A glutamate on one strand of the target, lying near an aspartate on another, marked the site addressed here. The target was a mannose-6-phosphate isomerase-like protein of the cupin superfamily from Kribbella, possibly a single domain of it, and the binder was a nanobody. All structures and outcomes described below came from model predictions, and none from experiment.

Target sequence: MTNEPIDLRAVLKTFDELWSPRIAARINDYDVRVTHVAGSYIWHVHETTDEFFLVLEGELSIALRDPDERVVSLTPGTVFVVPRGVYHRPFSDAGADIVVIDPAGTPTTGDTHDTLPDHIRTSTGIPLD

Starting nanobody: QVQLQESGGGLVQPGGSLRLSCIASGRTSSISRVGWFRQVPGKERTFVSGIRFSDDRTYYVNSVKGRFTISRDRAKNTVYLQMNSLKPEDTAVYYCAASLSGERGAYWGQGTQVTVSS

Structure prediction before any mutation:
């Protein structure tokens, strides 16, 4: 395998699962993950790591406890970094395609989270073949 | 502004079918995505299915895959949710929501009741 540019939109076309990030690239100790999202995730926190969000298409909202509850909205080309220790809940009313950058091995449900509903599964990212 | 109106709800027996419609009016050419959500009393609204207008790609939560189909009719500015093999746990008020290109936030319809009961 040669080191070639990776088309993130092409990666996103290879799967339909929501909230199921694929690891499209790695830089240093970090995964560049891409995923389809729609509806609400869960409140969670990464105690020791920041979490990078970028929207490729659609709209993502992130509810934060920072320290009071507030919501930020991301449109295509918009970036937001959730600081370590800040509880957050990503959601998208009509759906979005997004990029998330976390250290490799970071679980999608964080270090601390609300009780998982039956339909949410923790992931550390799915590698490409 | 975009206005959305759902229709097609009703009472149906388990195993039955319903087709929901979401009719859009106003600035419909700016719509980029439409989603269907459902809400049971006392619980928050949850995503069911969505369609992206740029390429008609569809998305489903796992609990409805194979049973529900989202589609649209461009000429009628209508998005449909065909619901087959209905189960009592599908009972809810169903809402459609639309996102517009270049705008934050979503526009919501008023909801239509679906009741699956013997």
């Amino acid at each position: 395998m040669t080191n070639e540019p990776i088309d993130l939109r092409a990666v996103l076309k290879t799967f339909d699962e929501l909230w199921s990030p694929r690891i499209a690239a790695r830089i240093n100790d970090y995964d560049v993950r891409v995923t389809h999202v729609a509806g609400s995730y869960i409140w969670h926190v990464h105690e020791t790591t920041d979490e990078f969000f970028l929207v490729l298409e659609g709209e993502l909202s992130i509810a934060l406890r920072d320290p009071d509850e507030r919501v930020v909205s991301l449109t295509p080309g918009t970036v937001f970094v959730v600081p370590r220790g800040v509880y957050h809940r990503p959601f998208s009313d009509a759906g979005a395609d997004i990029v998330v950058i976390d250290p490799a091995g970071t679980p999608t449900t964080g270090d601390t989270h609300d009780t998982l509903p039956d339909h949410i599964r923790t992931s550390t990212g799915i590698p490409l073949d | 502004q975009v206005q959305l109106q759902e229709s097609g709800g009703g009472l149906v027996q388990p195993g039955g079918s319903l087709r929901l419609s979401c009719i859009a009016s106003g600035r419909t050419s700016s719509i980029s995505r439409v989603g269907w959500f459902r809400q049971v009393p006392g619980k928050e609204r949850t995503f069911v299915s969505g369609i992206r207008f740029s390429d008609d790609r569809t998305y489903y939560v796992n609990s409805v895959k194979g049973r529900f189909t989202i589609s649209r009719d461009r000429a009628k500015n209508t998005v449909y949710l065909q619901m087959n093999s209905l189960k009592p746990e599908d009972t809810a008020v169903y809402y459609c929501a639309a996102s517009l290109s270049g705008e934050r936030g979503a526009y919501w319809g008023q909801g239509t009741q679906v009741t699956v009961s013997s």

Residues were numbered sequentially along each chain, without an antibody numbering scheme. At the outset, the binder's Arg33 (CDR1) and Arg52 (CDR2) formed salt bridges with that acidic pair, the target's Glu57 and Asp97. CDR2 also reached target Lys13, Phe15, Leu18 and His36, while CDR3 lay against target Glu59, Ser73 and Thr75. Framework residues covered target Leu18, Ala38, Gly39 and Asp93. Every change was made in the binder, and each variant was compared with the template, meaning the best design up to that point.

The first variant carried R104F in CDR3, and its predicted effect was negative. Arginine had rested against target Glu59, Ser73 and Thr75 and donated a hydrogen bond to the Ser73 backbone. Phenylalanine kept the packing but could not supply that bond, and a salt bridge from binder Glu44 to target Arg89 also disappeared. Whether either loss caused the decline was unclear.

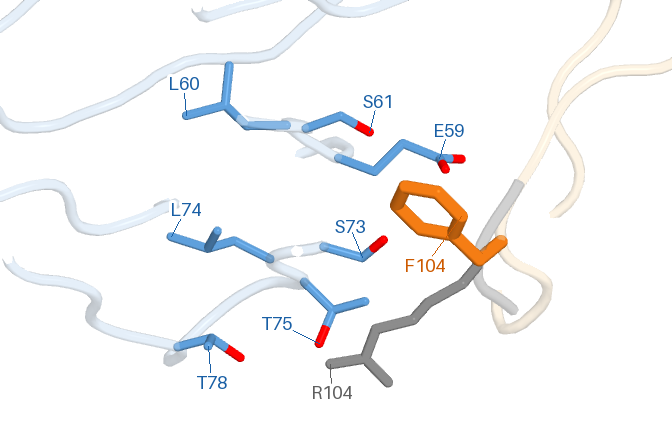
R104F near target Glu59, Ser73 and Thr75, with the old side chain in gray, the new one in orange and target residues in blue. In every panel, a dashed line is a polar contact in that particular model; the discussion ignores those that don't recur across predictions.

R57M, in CDR2, had a positive predicted effect. Arginine had lain against target Lys13 and hydrogen-bonded to the backbone of Phe15, whereas methionine settled against target Asp16 and His36. A flexible, uncharged side chain may have suited this spot better than a positive charge beside a lysine. The bridge from binder Glu44 was lost here too, so it appeared dispensable. This variant became the template.

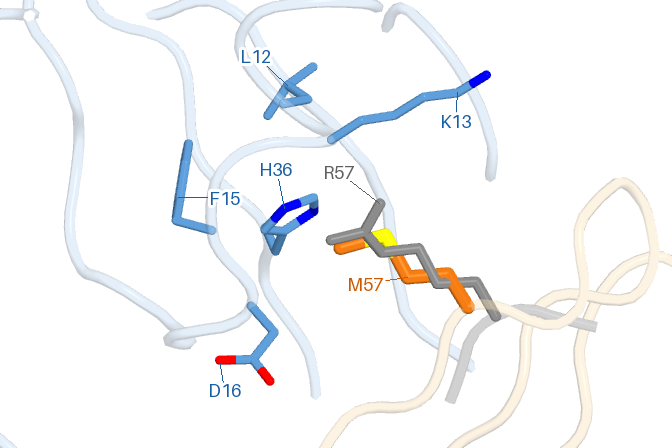
R57M with target Lys13, Phe15, Asp16 and His36.

For Y59K, also in CDR2, the predicted effect was strongly negative. The tyrosine had covered target Leu18 and His36, and with lysine no reliable binding arrangement emerged. A slender, charged side chain was probably a poor substitute for a ring on this partly nonpolar surface.

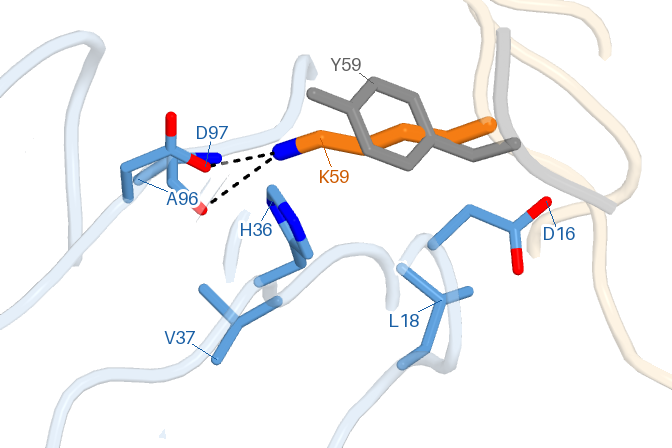
Y59K with target Asp16, Leu18 and His36.

The next variant, M57Y, gave a large negative predicted effect. Tyrosine retained methionine's contact with target His36 but not that with Asp16. The binder's neighboring Tyr59 also left His36, meeting target Ala38 and Ala94 and hydrogen-bonding to the Ala94 backbone. The added ring may have crowded its neighbor out of a better position.

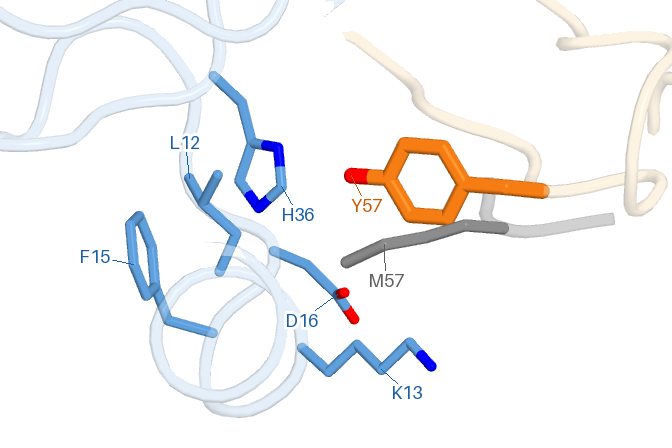
M57Y with target Lys13, Asp16 and His36.

M57N was combined with S99V, G105L and A106Y in CDR3, with a strongly negative predicted effect. In the template, binder Met57 had contacted target Asp16 and His36, the Gly105 backbone had hydrogen-bonded to target Glu59, and Ser99 and Ala106 had only grazed target Ala94 and Asp93, respectively. The variant could not be placed with confidence. Extra bulk in CDR3 was a possible cause, but no single change could be blamed.

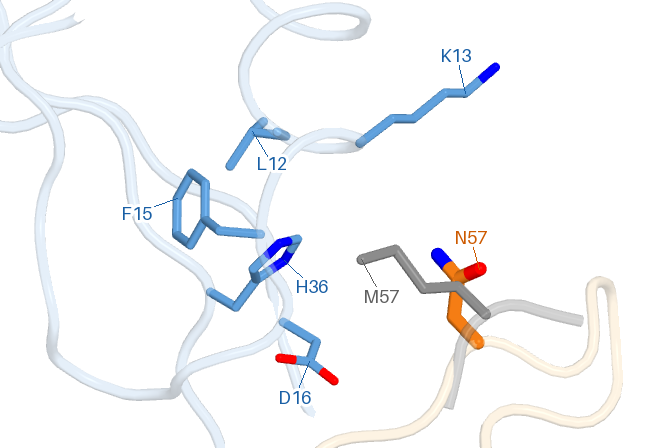
M57N with target Asp16 and His36.

Together, D55Y, Y59K, R104K and G105R produced a predicted effect that was sharply negative. They altered a CDR2 aspartate at the fringe of target Lys13, the ring over target Leu18 and His36, and the CDR3 residues facing target Glu59. No dependable complex was obtained. Y59K had done as much alone, so little could be learned about the other changes.

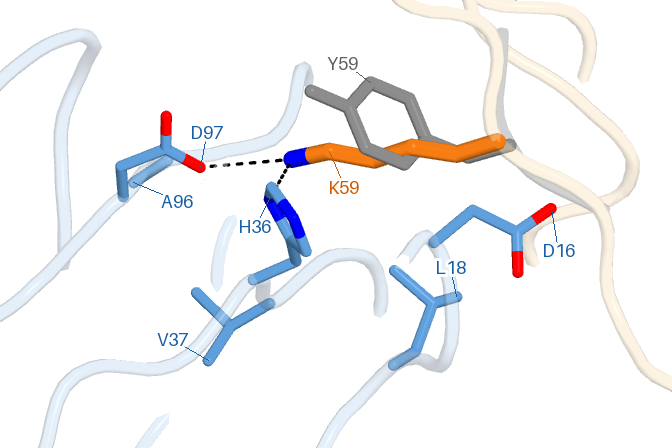
Y59K with target Leu18, His36 and Asp97.

The predicted effect of R33E in CDR1 was strongly negative. Arginine had paired with target Glu57 and Asp97, lain along Ala94, Gly95 and Ala96, and hydrogen-bonded to the Gly95 backbone. With glutamate, the nanobody found no convincing position. The reversal presumably replaced attraction to the acidic pair with repulsion.

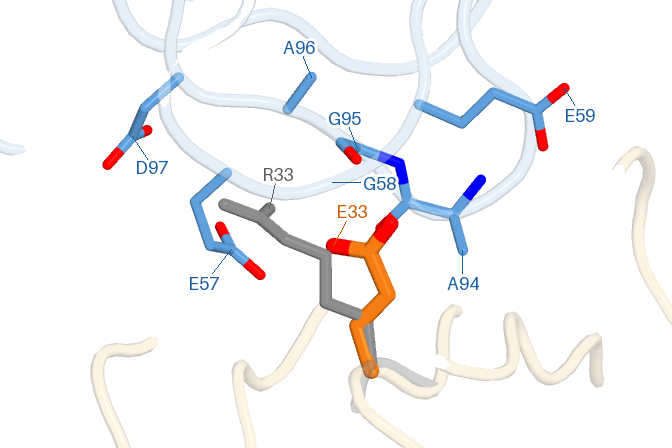
R33E laid onto the earlier design's pose, with target Glu57, Gly95 and Asp97.

Y59F removed a hydroxyl group, and the predicted effect was positive. Phenylalanine covered target Leu18 and His36 just as tyrosine had, and binder Asp55 gained a salt bridge with target Lys13. The ring therefore seemed to be the useful part, and shedding the hydroxyl may have spared a polar group an unfavorable setting. Y59F joined R57M in the template.

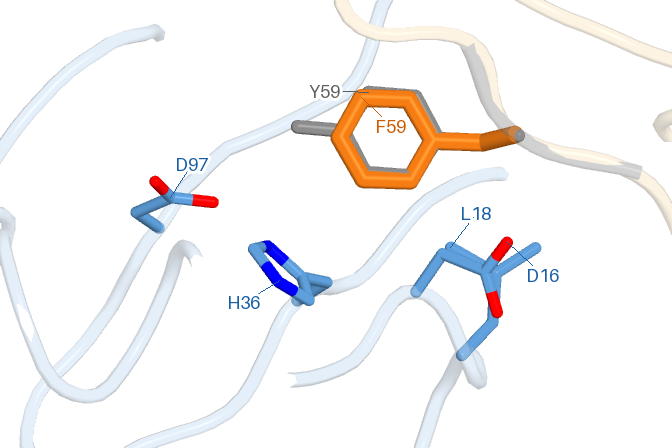
Y59F with target Leu18 and His36.

A variant bearing D55L, F59Y, R104N and G105L had a large negative predicted effect. Binder Leu55 still touched target Lys13 but could not form a salt bridge, and Tyr59 kept the ring's contacts. Asn104 lay against target Glu59, Ser73 and Thr75 and hydrogen-bonded to Ser73. Leu105 made no lasting contact, so glycine's backbone bond to target Glu59 was gone. That loss and the reversal of Y59F were both plausible contributors.

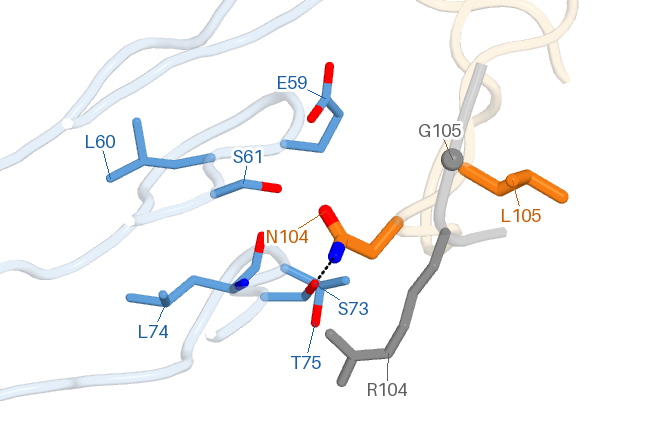
R104N and G105L with target Glu59, Ser73 and Thr75.

With R104I, the predicted effect was neutral. Isoleucine gave up arginine's hydrogen bond to the target Ser73 backbone and its contact with Thr75, leaning instead on Glu59 and Ser73. The bridge between binder Asp55 and target Lys13 also lapsed. Position 104 apparently could do without a charge or a side-chain hydrogen bond. The template was retained.

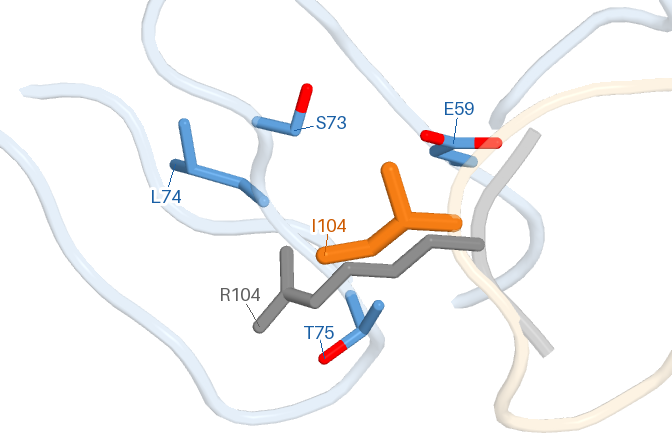
R104I with target Glu59, Ser73 and Thr75.

R33W, R52P, F59L and R104M were introduced together, and the predicted effect was heavily negative. The changes removed both arginines facing target Glu57 and Asp97, the ring over Leu18 and His36, and the arginine beside Ser73. No trustworthy pose remained. Leaving the acidic pair without partners was a likely cause, although proline might also have distorted CDR2.

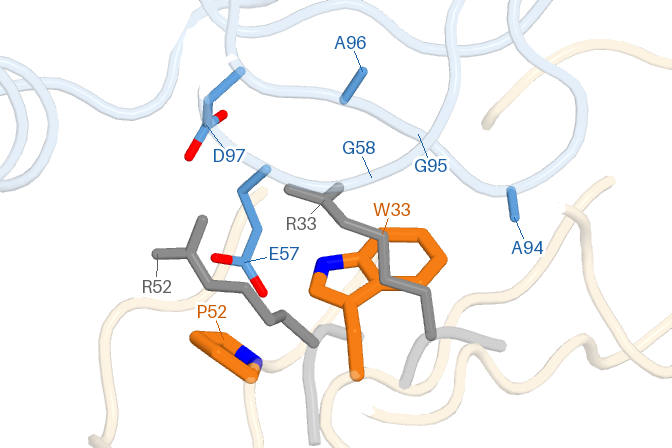
R33W and R52P with target Glu57, Gly95 and Asp97.

The combination of R33G, D55E, F59P and R104L gave a strongly negative predicted effect. Glycine offered nothing in place of arginine's bridges to target Glu57 and Asp97, and proline replaced the ring on Leu18 and His36. The other changes affected the partners of target Lys13 and Ser73. The complex was again too uncertain to interpret, and the contributions could not be separated.

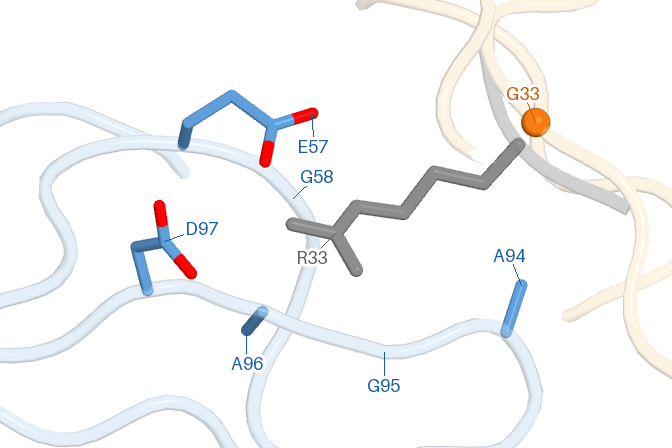
R33G laid onto the earlier design's pose, with target Glu57, Gly95 and Asp97.

R52K had no appreciable predicted effect. Lysine preserved arginine's salt bridge with target Asp97 but merely rested against Glu57. Elsewhere, binder Arg33 hydrogen-bonded to the target Gly95 backbone, binder Met57 and Phe59 reached target Lys13 and Asp16, respectively, and the bridge from binder Asp55 was lost. Keeping a positive charge at position 52 seemed sufficient, but the change was not adopted.

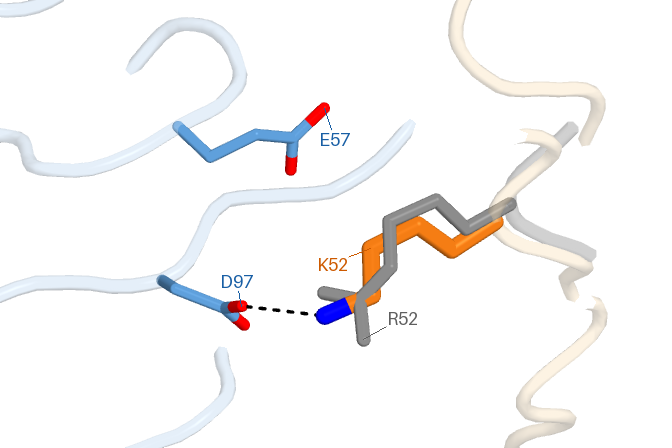
R52K with target Glu57 and Asp97.

For R52L, D55N, S99A and R104F together, the predicted effect was large and negative. Binder Leu52 scarcely reached target Glu57 and Asp97, and Asn55 only brushed target Lys13, so the salt bridges from both positions vanished. Ala99 made slight contact with target Glu59 and Ala94, while Phe104 lay on Glu59 and Ser73 without arginine's hydrogen bond. Because the Lys13 bridge had lapsed harmlessly before, the missing charge at position 52 was the stronger suspect.

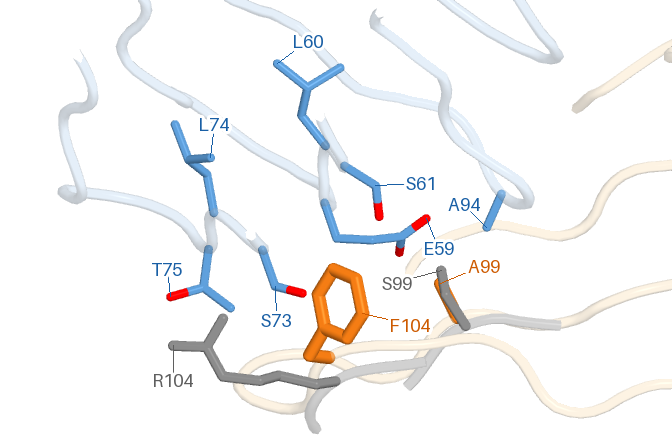
R104F and S99A with target Glu59, Ser73 and Ala94.

S32Y and V34M in CDR1, combined with S99A and R104F, had a positive predicted effect. Where serine had made no stable contact, binder Tyr32 reached target Gly58 and hydrogen-bonded to Glu59. Met34, like the valine before it, stayed off the target. Ala99 sat more firmly against target Ala94 than serine had, and Phe104 covered Glu59, Ser73 and Thr75. Binder Arg33 lost contact with target Ala94 and Ala96, as did binder Ala106 with target Asp93. The tyrosine's longer reach offered an appealing explanation, but it was never tested alone. All four changes entered the template, including R104F, which had been unfavorable by itself in the starting design.

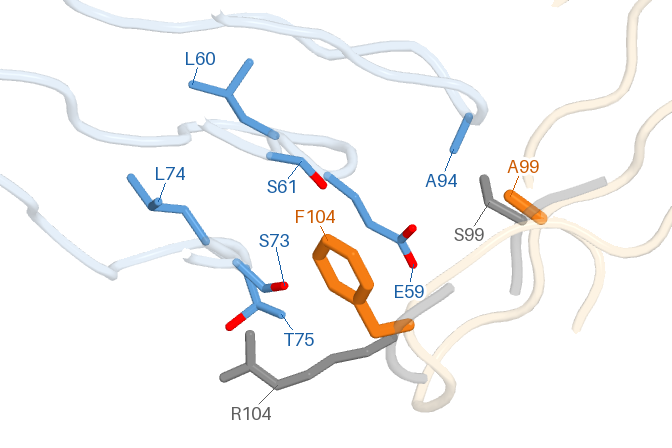
R104F and S99A with target Glu59, Ser73, Thr75 and Ala94.

R33L followed, with a strongly negative predicted effect. Leucine only skimmed target Ala94, abandoning arginine's bridges to Glu57 and Asp97 and its contact with Gly95. Binder Arg52 also lost its bridge to target Glu57, and binder Tyr32 its hydrogen bond to target Glu59. Since even an uncharged replacement was costly, Arg33 appeared to anchor the surrounding polar interactions.

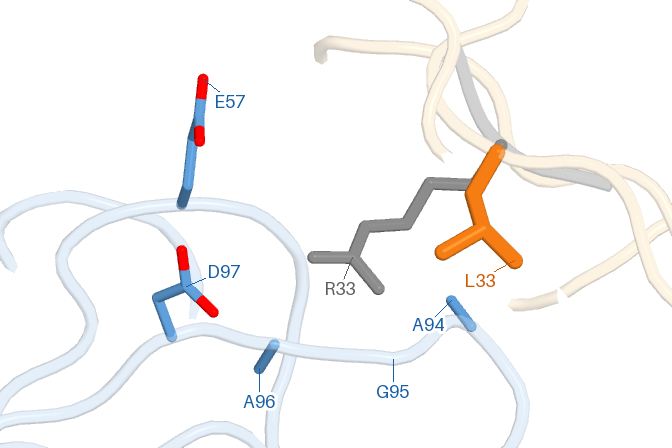
R33L with target Glu57, Ala94 and Asp97.

The predicted effect of T58I in CDR2 was negligible. Threonine and isoleucine each made only glancing contact with target Asp16, which suggested that this position contributed little to the interface. The template stayed as it was.

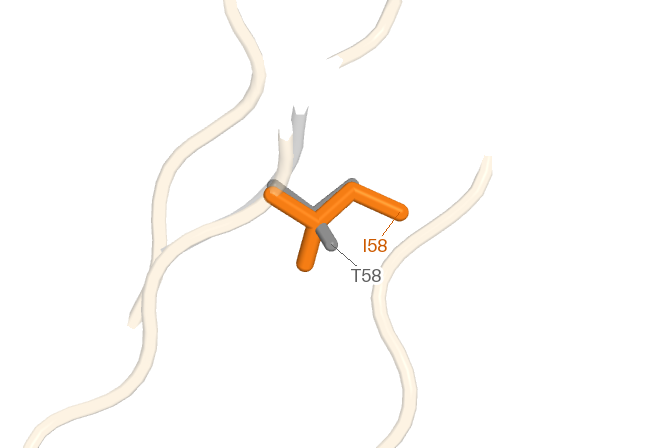
T58I, with no target residue close enough to be drawn.

G105H in CDR3 produced a large negative predicted effect. Glycine's backbone had hydrogen-bonded to target Glu59, whereas histidine held no persistent contact, and binder Tyr32 lost its own bond to Glu59. New contacts from binder Arg33 to target Ala94 and binder Phe37 to target Gly39 did not compensate. Glycine's small size or backbone freedom probably let the loop approach the glutamate, consistent with the poor showing of every variant that replaced it.

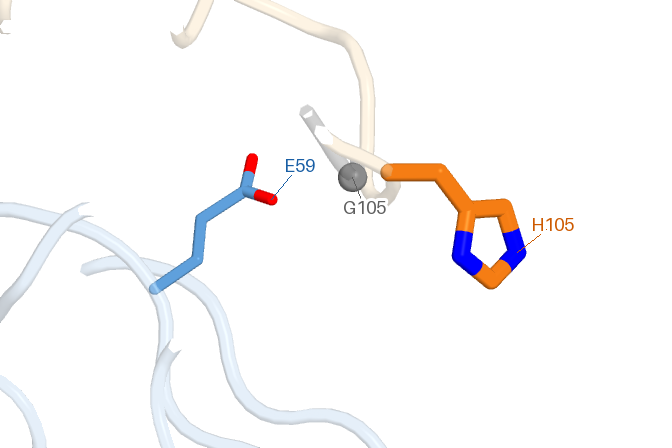
G105H with target Glu59.

The best design overall carried S32Y, V34M, R57M, Y59F, S99A and R104F. Its interface was modelled with confidence, and its predicted binding was much improved over the start.

Final nanobody: QVQLQESGGGLVQPGGSLRLSCIASGRTSSIYRMGWFRQVPGKERTFVSGIRFSDDMTFYVNSVKGRFTISRDRAKNTVYLQMNSLKPEDTAVYYCAAALSGEFGAYWGQGTQVTVSS

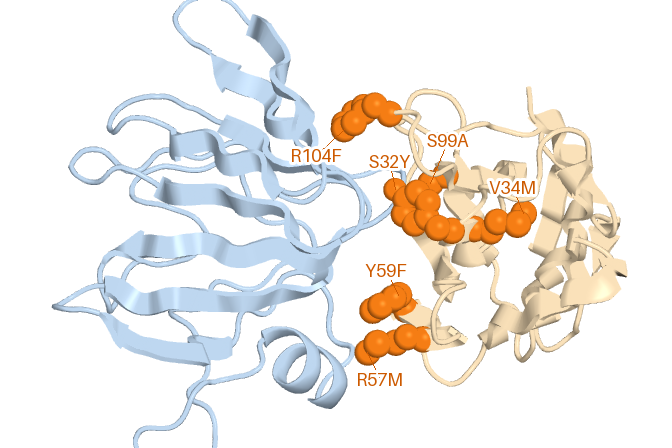
The final complex, with the target in pale blue, the binder in pale orange and side chains that differ from the start as orange spheres.

The predictions favored, above all, positive charge facing the target's Glu57 and Asp97: arginine at binder position 33, and arginine or lysine at 52. Target Leu18 and His36 were best served by phenylalanine at binder position 59, with flexible methionine at 57 against Asp16 and His36. Target Glu59 was best met by the backbone of binder Gly105, joined in the best design by the hydrogen bond from Tyr32. Position 104 accepted arginine or, depending on context, a nonpolar side chain along target Ser73, while position 58 was indifferent to the change tried. Binder Asp55 and Lys65 added salt bridges to target Lys13 and Asp16, and framework Phe37, Phe47, Val61 and Trp108 completed the packing. The predictions argued against reversing or removing the charge at binder position 33, placing lysine at 59 or tyrosine at 57, and giving position 105 a bulky side chain.